# Nanobody design against a bacterial BFN domain-containing protein

Target sequence: MRDMFISDIWSIVKIRHGNAVLLKPRDMDIVIPIFIGTLEMQSILLAREGMSLPRPMTHDLFLNMLNHVNLSIKRVEVFELKDDTFYARLIITGGEYTNEKPLIMDSRPSDAFAVAVRKKCPIFTASPVIEQAGIPIDFFMDTFEEDADDKNKSLLEQLEQAVAEEEYEQAAEIRDLIRKLEDDADAPDTSLQD

Starting nanobody: EVQLAESGGGLVEPGGSLRLSCAASGRTSSILQMGWGRQAPGKQRELVATIPSDGRIKYVDSVKGRFTISRDNAKNTVYLQMNSLKPEDTAVYYCNAVYESEKGQLRNSWGQGTQVTVSS

The predicted pose of the binder on its target:
Amino acid sequence: MRDMFISDIWSIVKIRHGNAVLLKPRDMDIVIPIFIGTLEMQSILLAREGMSLPRPMTHDLFLNMLNHVNLSIKRVEVFELKDDTFYARLIITGGEYTNEKPLIMDSRPSDAFAVAVRKKCPIFTASPVIEQAGIPIDFFMDTFEEDADDKNKSLLEQLEQAVAEEEYEQAAEIRDLIRKLEDDADAPDTSLQD
Amino acid sequence: EVQLAESGGGLVEPGGSLRLSCAASGRTSSILQMGWGRQAPGKQRELVATIPSDGRIKYVDSVKGRFTISRDNAKNTVYLQMNSLKPEDTAVYYCNAVYESEKGQLRNSWGQGTQVTVSS
């Protein structure tokens, strides 16, 4: 029998093995590190930190499409670890889909997390996944604490810098457009500045 | 993949001793930590002693001073010396390894378990 345990994204870390979401079942002193790609990690971090880009990301677009067709993600589940690959699924209701007969959609864990953070829907983890990949929190912190601490600061700094650079590039584009429209006659005289 | 084989369980009187052994095989170079867990009837499995590859040994409070975990440097084998055994130590004891898989995931491996019974 496969029990499901409500879980939280405990932390998102970069360690020497890669970028990991640390998935933590509530009431258990374990985490499940799930390694994901850099772009997927950035999508999850942006949503979790409340940061936005000027254009919708793919996960935002996906959720907008579901909303337009009156479907909603009720929960996500990390339900299987097979051949060293974590499997997740989205449980979707609305329209003809009910709590008893939902739409079940296959998903990578990274995508499931990205939509779960945006939708603020529950994440569940199946008992076989916990048994096969659950790592005591104390062991994880003792083994990867120094590495994770440095990489976490770097991840947040890199994300903040990327957001700032995106905003800076757009501000520069807007300024150039305004100059073209206003025929900027006040260009600085470099001989006076010297 | 890492496989684990335990031995050494049995029946012992209170105050007695047992020594458990666990040999690791397979991708043993990927092991980050070995240890011992136990599961008493009707209870959740708990880790009681761990020995990471870098040597910081840990015990739960209930076994400190009575149990000693050790490792054979050459054989990827860990031992659990259990002294001053109490009826409360009765459980199935499982060997555990935390290892890095070929795809870079952090995984557990558990052995089949060996019964330890402490009774009068």

All structures and binding outcomes here were predicted by computation, and none was measured in an experiment.

## CDR1 and CDR3

The first candidate carried K58N/E102N/Q105W/N108T (numbered sequentially along the chain). Binder K58 had formed a salt bridge with target D142, E102 had grazed target D84, Q105 had rested on target D84 and F86, and N108 had hydrogen-bonded to the backbone of target Q132 and G134. The calculation strongly disfavored this candidate. It yielded no reliable pose, so the loss could not be traced to any one contact.

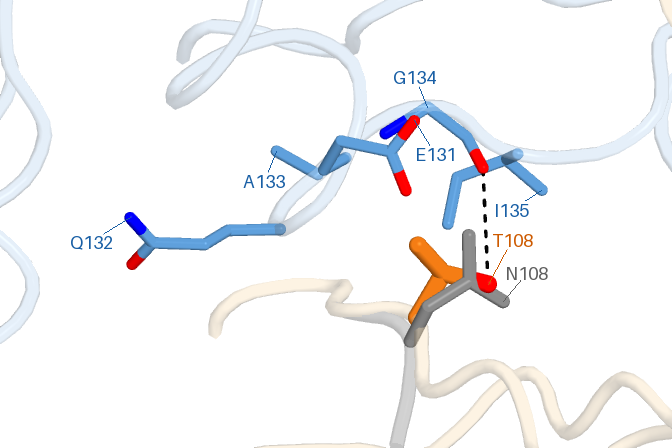
N108T is shown near target Q132 and G134, with the old side chain gray, the new one orange and target residues blue. Throughout, dashed lines are the polar contacts of just the one model drawn; the text follows the consensus of the predictions, so the two can differ.

Next came Q33A/S101T. Binder Q33 had lain against target F139, and S101 had hydrogen-bonded to target D84. Predicted affinity increased greatly, and this became the parent sequence. A33 contacted target F139 and T143, while T101 kept the hydrogen bond and added packing against D84. In CDR2, T50 gained a hydrogen bond to target D142, and K58 a salt bridge with target E145. The smaller alanine may have let the target helix settle closer, although neither change was tested alone.

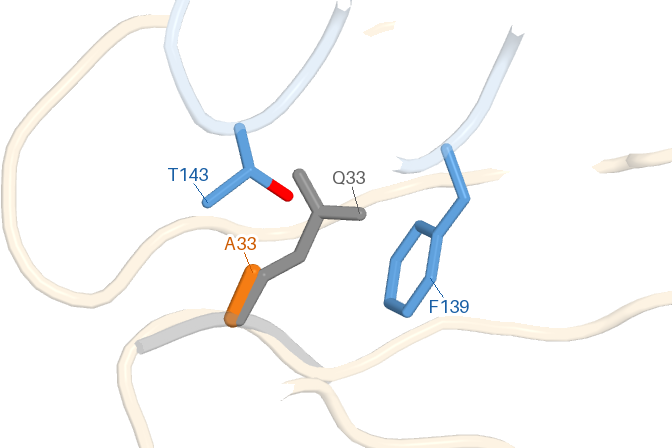
Q33A is shown with target F139 and T143, the old binder laid onto the new pose.

In G35N/V98N/G104R/R107K, the two glycines had lightly touched target F139 and F35, respectively. Binder V98 had packed against target F139, and R107 had met target L81 while pairing with target D84. Predicted affinity decreased sharply, and no dependable complex emerged. Polar amides beside a phenyl ring may have been costly, as may the loss of glycine's small size and flexibility.

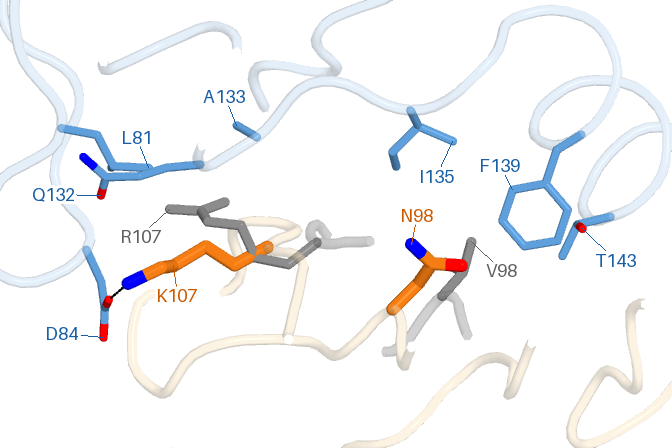
R107K and V98N are shown with target residues including L81, D84 and F139.

L32Y/G35E/N96G/R107Q revisited binder G35 and R107, and also replaced L32 and N96, which had rested on target F144 and F139. It was heavily disfavored by the calculation. With no trustworthy pose, the causes were conjectural: glutamine could not keep the salt bridge to target D84, and glutamate would have brought charge near target F139.

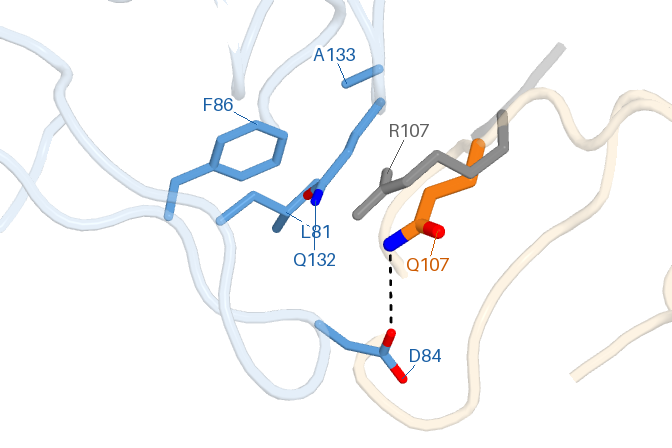
R107Q is shown with target residues including L81, D84 and F86.

A33Y/E102D altered the alanine lying against target F139 and T143 and the glutamate that grazed target D84. A large decrease in predicted affinity followed. Y33 made only glancing contacts, and D102 made no lasting ones. Binder L32, L47 and T50 lost interactions with target F144, D138 and D142, respectively, suggesting that the tyrosine held the helix away.

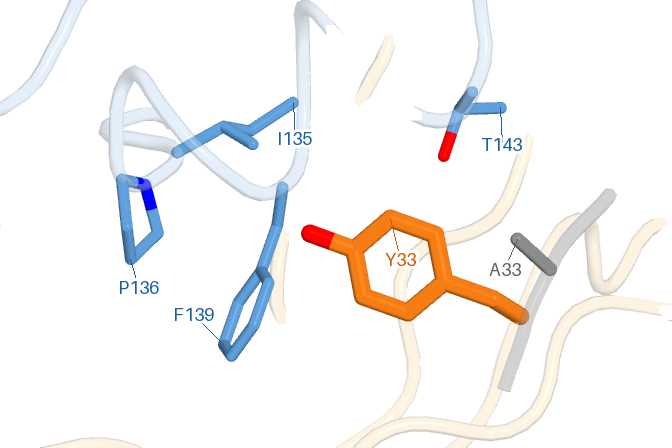
A33Y is shown with target I135, P136, F139 and T143.

## Around target F139 and the interface rim

The single change A97V enlarged a binder residue that only brushed target F139. Predicted affinity was essentially unchanged, and the parent sequence was retained. Valine made the same marginal contact, so its extra methyl groups apparently added little to the interface.

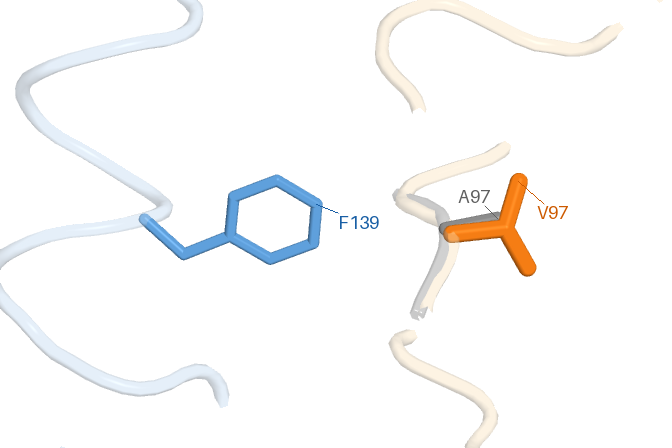
A97V is shown beside target F139.

Y99W exchanged a CDR3 aromatic residue that had no persistent target contact. The calculation favored it, and it joined the parent sequence. Tryptophan made no persistent contact either, so the contacts did not explain the gain. An effect on the loop's own shape was one possibility.

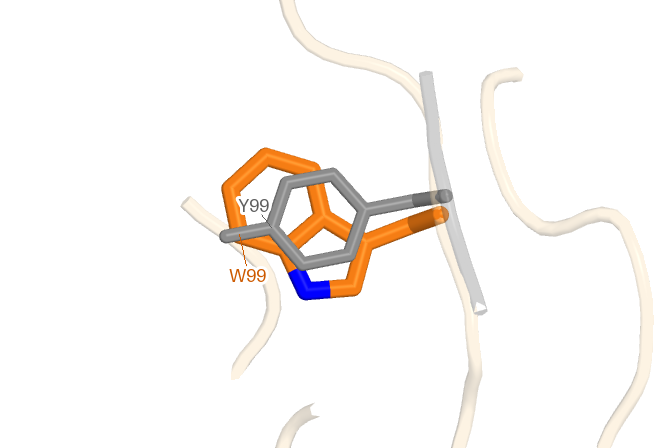
Y99W is shown with no target residue close enough to be drawn.

L32F/P52Y put aromatic rings where leucine had packed against target F144 and proline had skimmed target D142 and T143. Predicted affinity decreased. Y52 lay on target F139 and hydrogen-bonded to its backbone, but F32 merely grazed target R16. Binder A33 lost its contact with target T143, and T50 its hold on target D142. The added bulk seemed to buy new contacts at the expense of more useful ones.

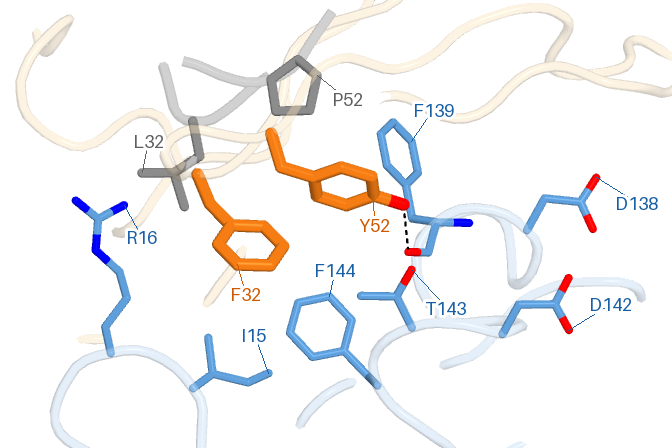
L32F and P52Y are shown with target residues including R16, F139 and F144.

The next candidate was S53K/N96S/A97V/E102R. Binder S53 had lacked a steady partner, N96 had packed against target F139, A97 had brushed that ring, and E102 had grazed target D84. Predicted affinity increased, and all four changes were carried forward. S96 and V97 preserved the earlier contacts, K53 and R102 had no steady partners, and binder V98 gained packing on target I135. Added positive charge may have suited this acidic target, but no change could be credited individually, and A97V alone had been neutral.

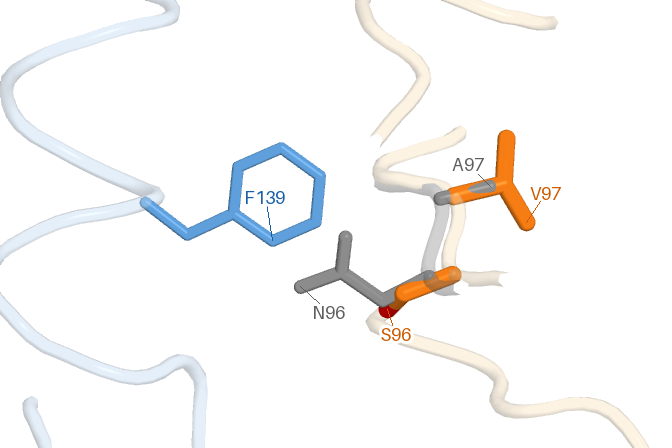
N96S and A97V are shown beside target F139.

## The target segment from I135 to E145

L32F/K58G/E100D/L106I involved all three CDRs. Binder L32 had touched target R16 and F144, K58 and E100 had formed salt bridges with target E145 and R16, and L106 had nestled against target P33, F35 and F144. The candidate was disfavored by the calculation. F32 kept its partners and added target T143, D100 kept the salt bridge, and I106 traded target P33 for I135. G58 could not pair with target E145, a plausible but unisolated cause of the decline.

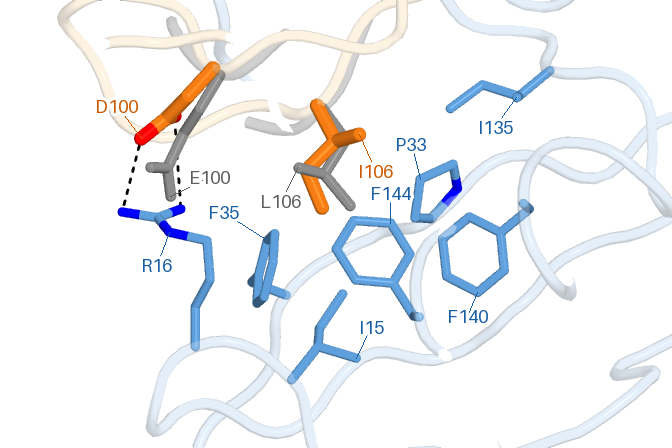
L106I and E100D are shown with target residues including R16, P33, F35 and F144.

G35R placed a long, charged side chain where glycine had scarcely reached target F139. Predicted affinity decreased steeply. Arginine packed against F139 and hydrogen-bonded to its backbone and to target T143, but binder A33 lost both of those partners, and L47 lost target D138. Position 35 probably had little room to spare, which was also consistent with the candidates containing asparagine or glutamate there.

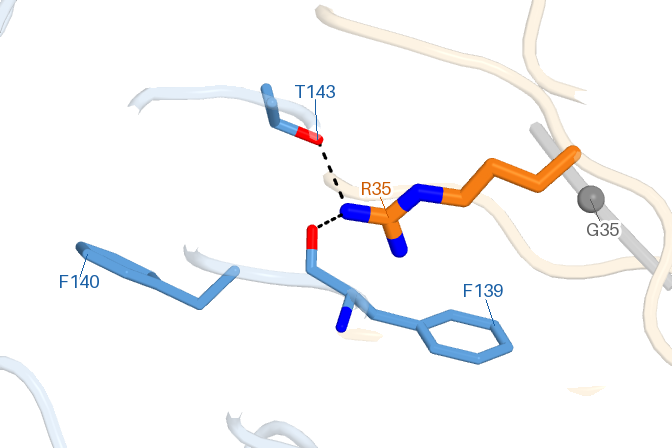
G35R is shown with target F139, F140 and T143.

S96M/V97Y/V98W/N108T changed both ends of CDR3. Binder S96 and, more faintly, V97 had touched target F139, V98 had packed against target I135, F139 and T143, and N108 had rested on target I135 and P136. The calculation disfavored this set by a wide margin. The pose shifted, leaving M96 and Y97 without stable contacts, while W98 and T108 hydrogen-bonded to the backbone of target G134. Three larger neighboring side chains probably could not fit the earlier arrangement against the helix.

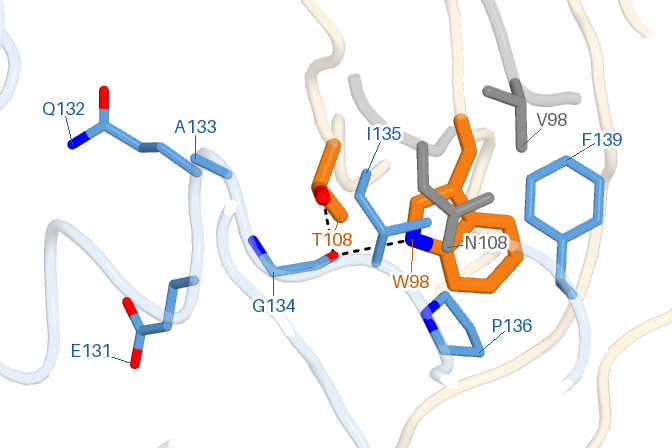
N108T and V98W are shown with target residues including Q132, G134, I135 and P136.

## CDR3 beside target D84 and F35

T101K replaced a threonine that had both hydrogen-bonded to and packed against target D84. The calculation showed no clear preference, so the parent sequence kept threonine. Binder K101 and R102 each formed a salt bridge with D84, but K103 lost contacts with target D83 and D84, and Q105 with target F86. The gains and losses appeared to cancel.

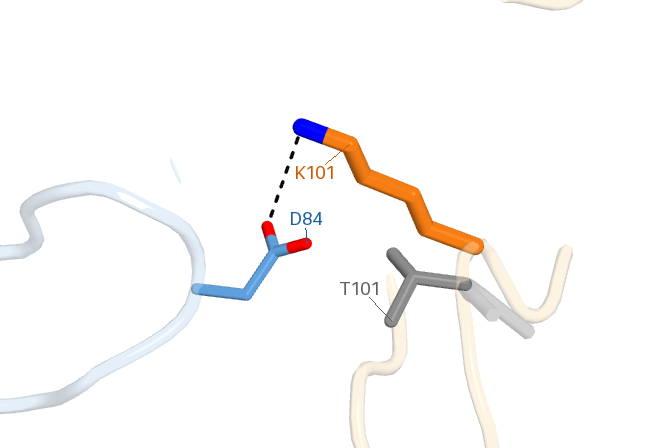
T101K is shown beside target D84.

In L32F/T50Y/R56K/Q105H, binder L32 had contacted target R16 and F144, and R56 had lacked a regular partner. T50 had packed against target F139 and hydrogen-bonded to target D142, while Q105 had engaged target D84 and F86. Predicted affinity decreased greatly. In a shifted pose, F32 kept its partners, K56 remained free, Y50 lay on target P136, and H105 met target F35 and D84. Binder L47 lost target D138 and F139. Tyrosine may have been too large for the threonine's site, although the other changes could have contributed.

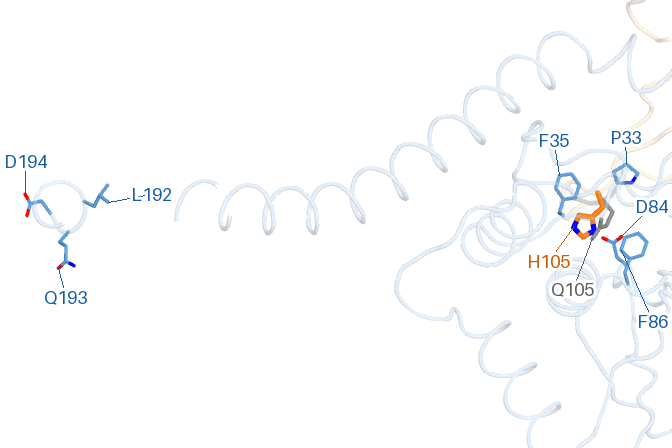
Q105H is shown with target residues including F35, D84 and F86.

L106W/N108D changed the leucine lying on target P33, F35 and F144 and the asparagine lying on target I135 and P136. The pair was strongly disfavored by the calculation. W106 reached target I15 and F140 but lost F144, and D108 retained only target I135. Farther away, binder T50 lost its contacts with target D142. The indole may have displaced the helix, or the new carboxylate may have suited its nonpolar neighbor poorly.

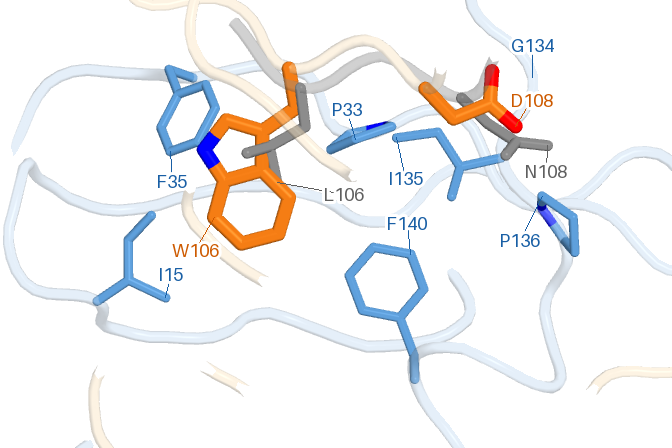
L106W and N108D are shown with target residues including P33, F35, I135 and F140.

## The whole interface

The best design overall carried Q33A/S53K/N96S/A97V/Y99W/S101T/E102R. Its predicted affinity was far above that of the starting nanobody, and its interface was modelled with confidence.

Final sequence: EVQLAESGGGLVEPGGSLRLSCAASGRTSSILAMGWGRQAPGKQRELVATIPKDGRIKYVDSVKGRFTISRDNAKNTVYLQMNSLKPEDTAVYYCSVVWETRKGQLRNSWGQGTQVTVSS

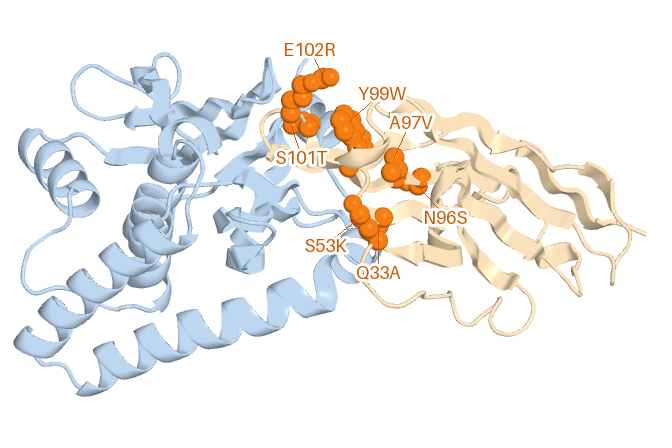
The final complex is shown with the target pale blue, the binder pale orange and the side chains that differ from the start as orange spheres.

The predictions favored a compact binder surface against the target helix around F139: small A33, S96 and T50, the last hydrogen-bonding to target D142, together with aliphatic L32, L47 and V98, and glycine at position 35. Binder L106 supplied a medium-sized hydrophobic group for target P33, F35 and F144, and uncharged N108 lay on target I135 and P136.

Around this center, the favored design met target D84 with polar T101 and Q105 and basic K103 and R107. It also paired binder K58 with target E145 and binder E100 with target R16. Tryptophan was preferred to tyrosine at binder position 99 despite making no steady contact.

The predictions argued against arginine at binder position 35. Less certainly, because the changes came in groups, they also argued against large aromatic residues at binder positions 32, 33, 50, 52, 98 and 106, and against giving up the salt bridges of K58 and R107. New contacts were generally not favored when they disturbed the close fit against the target helix.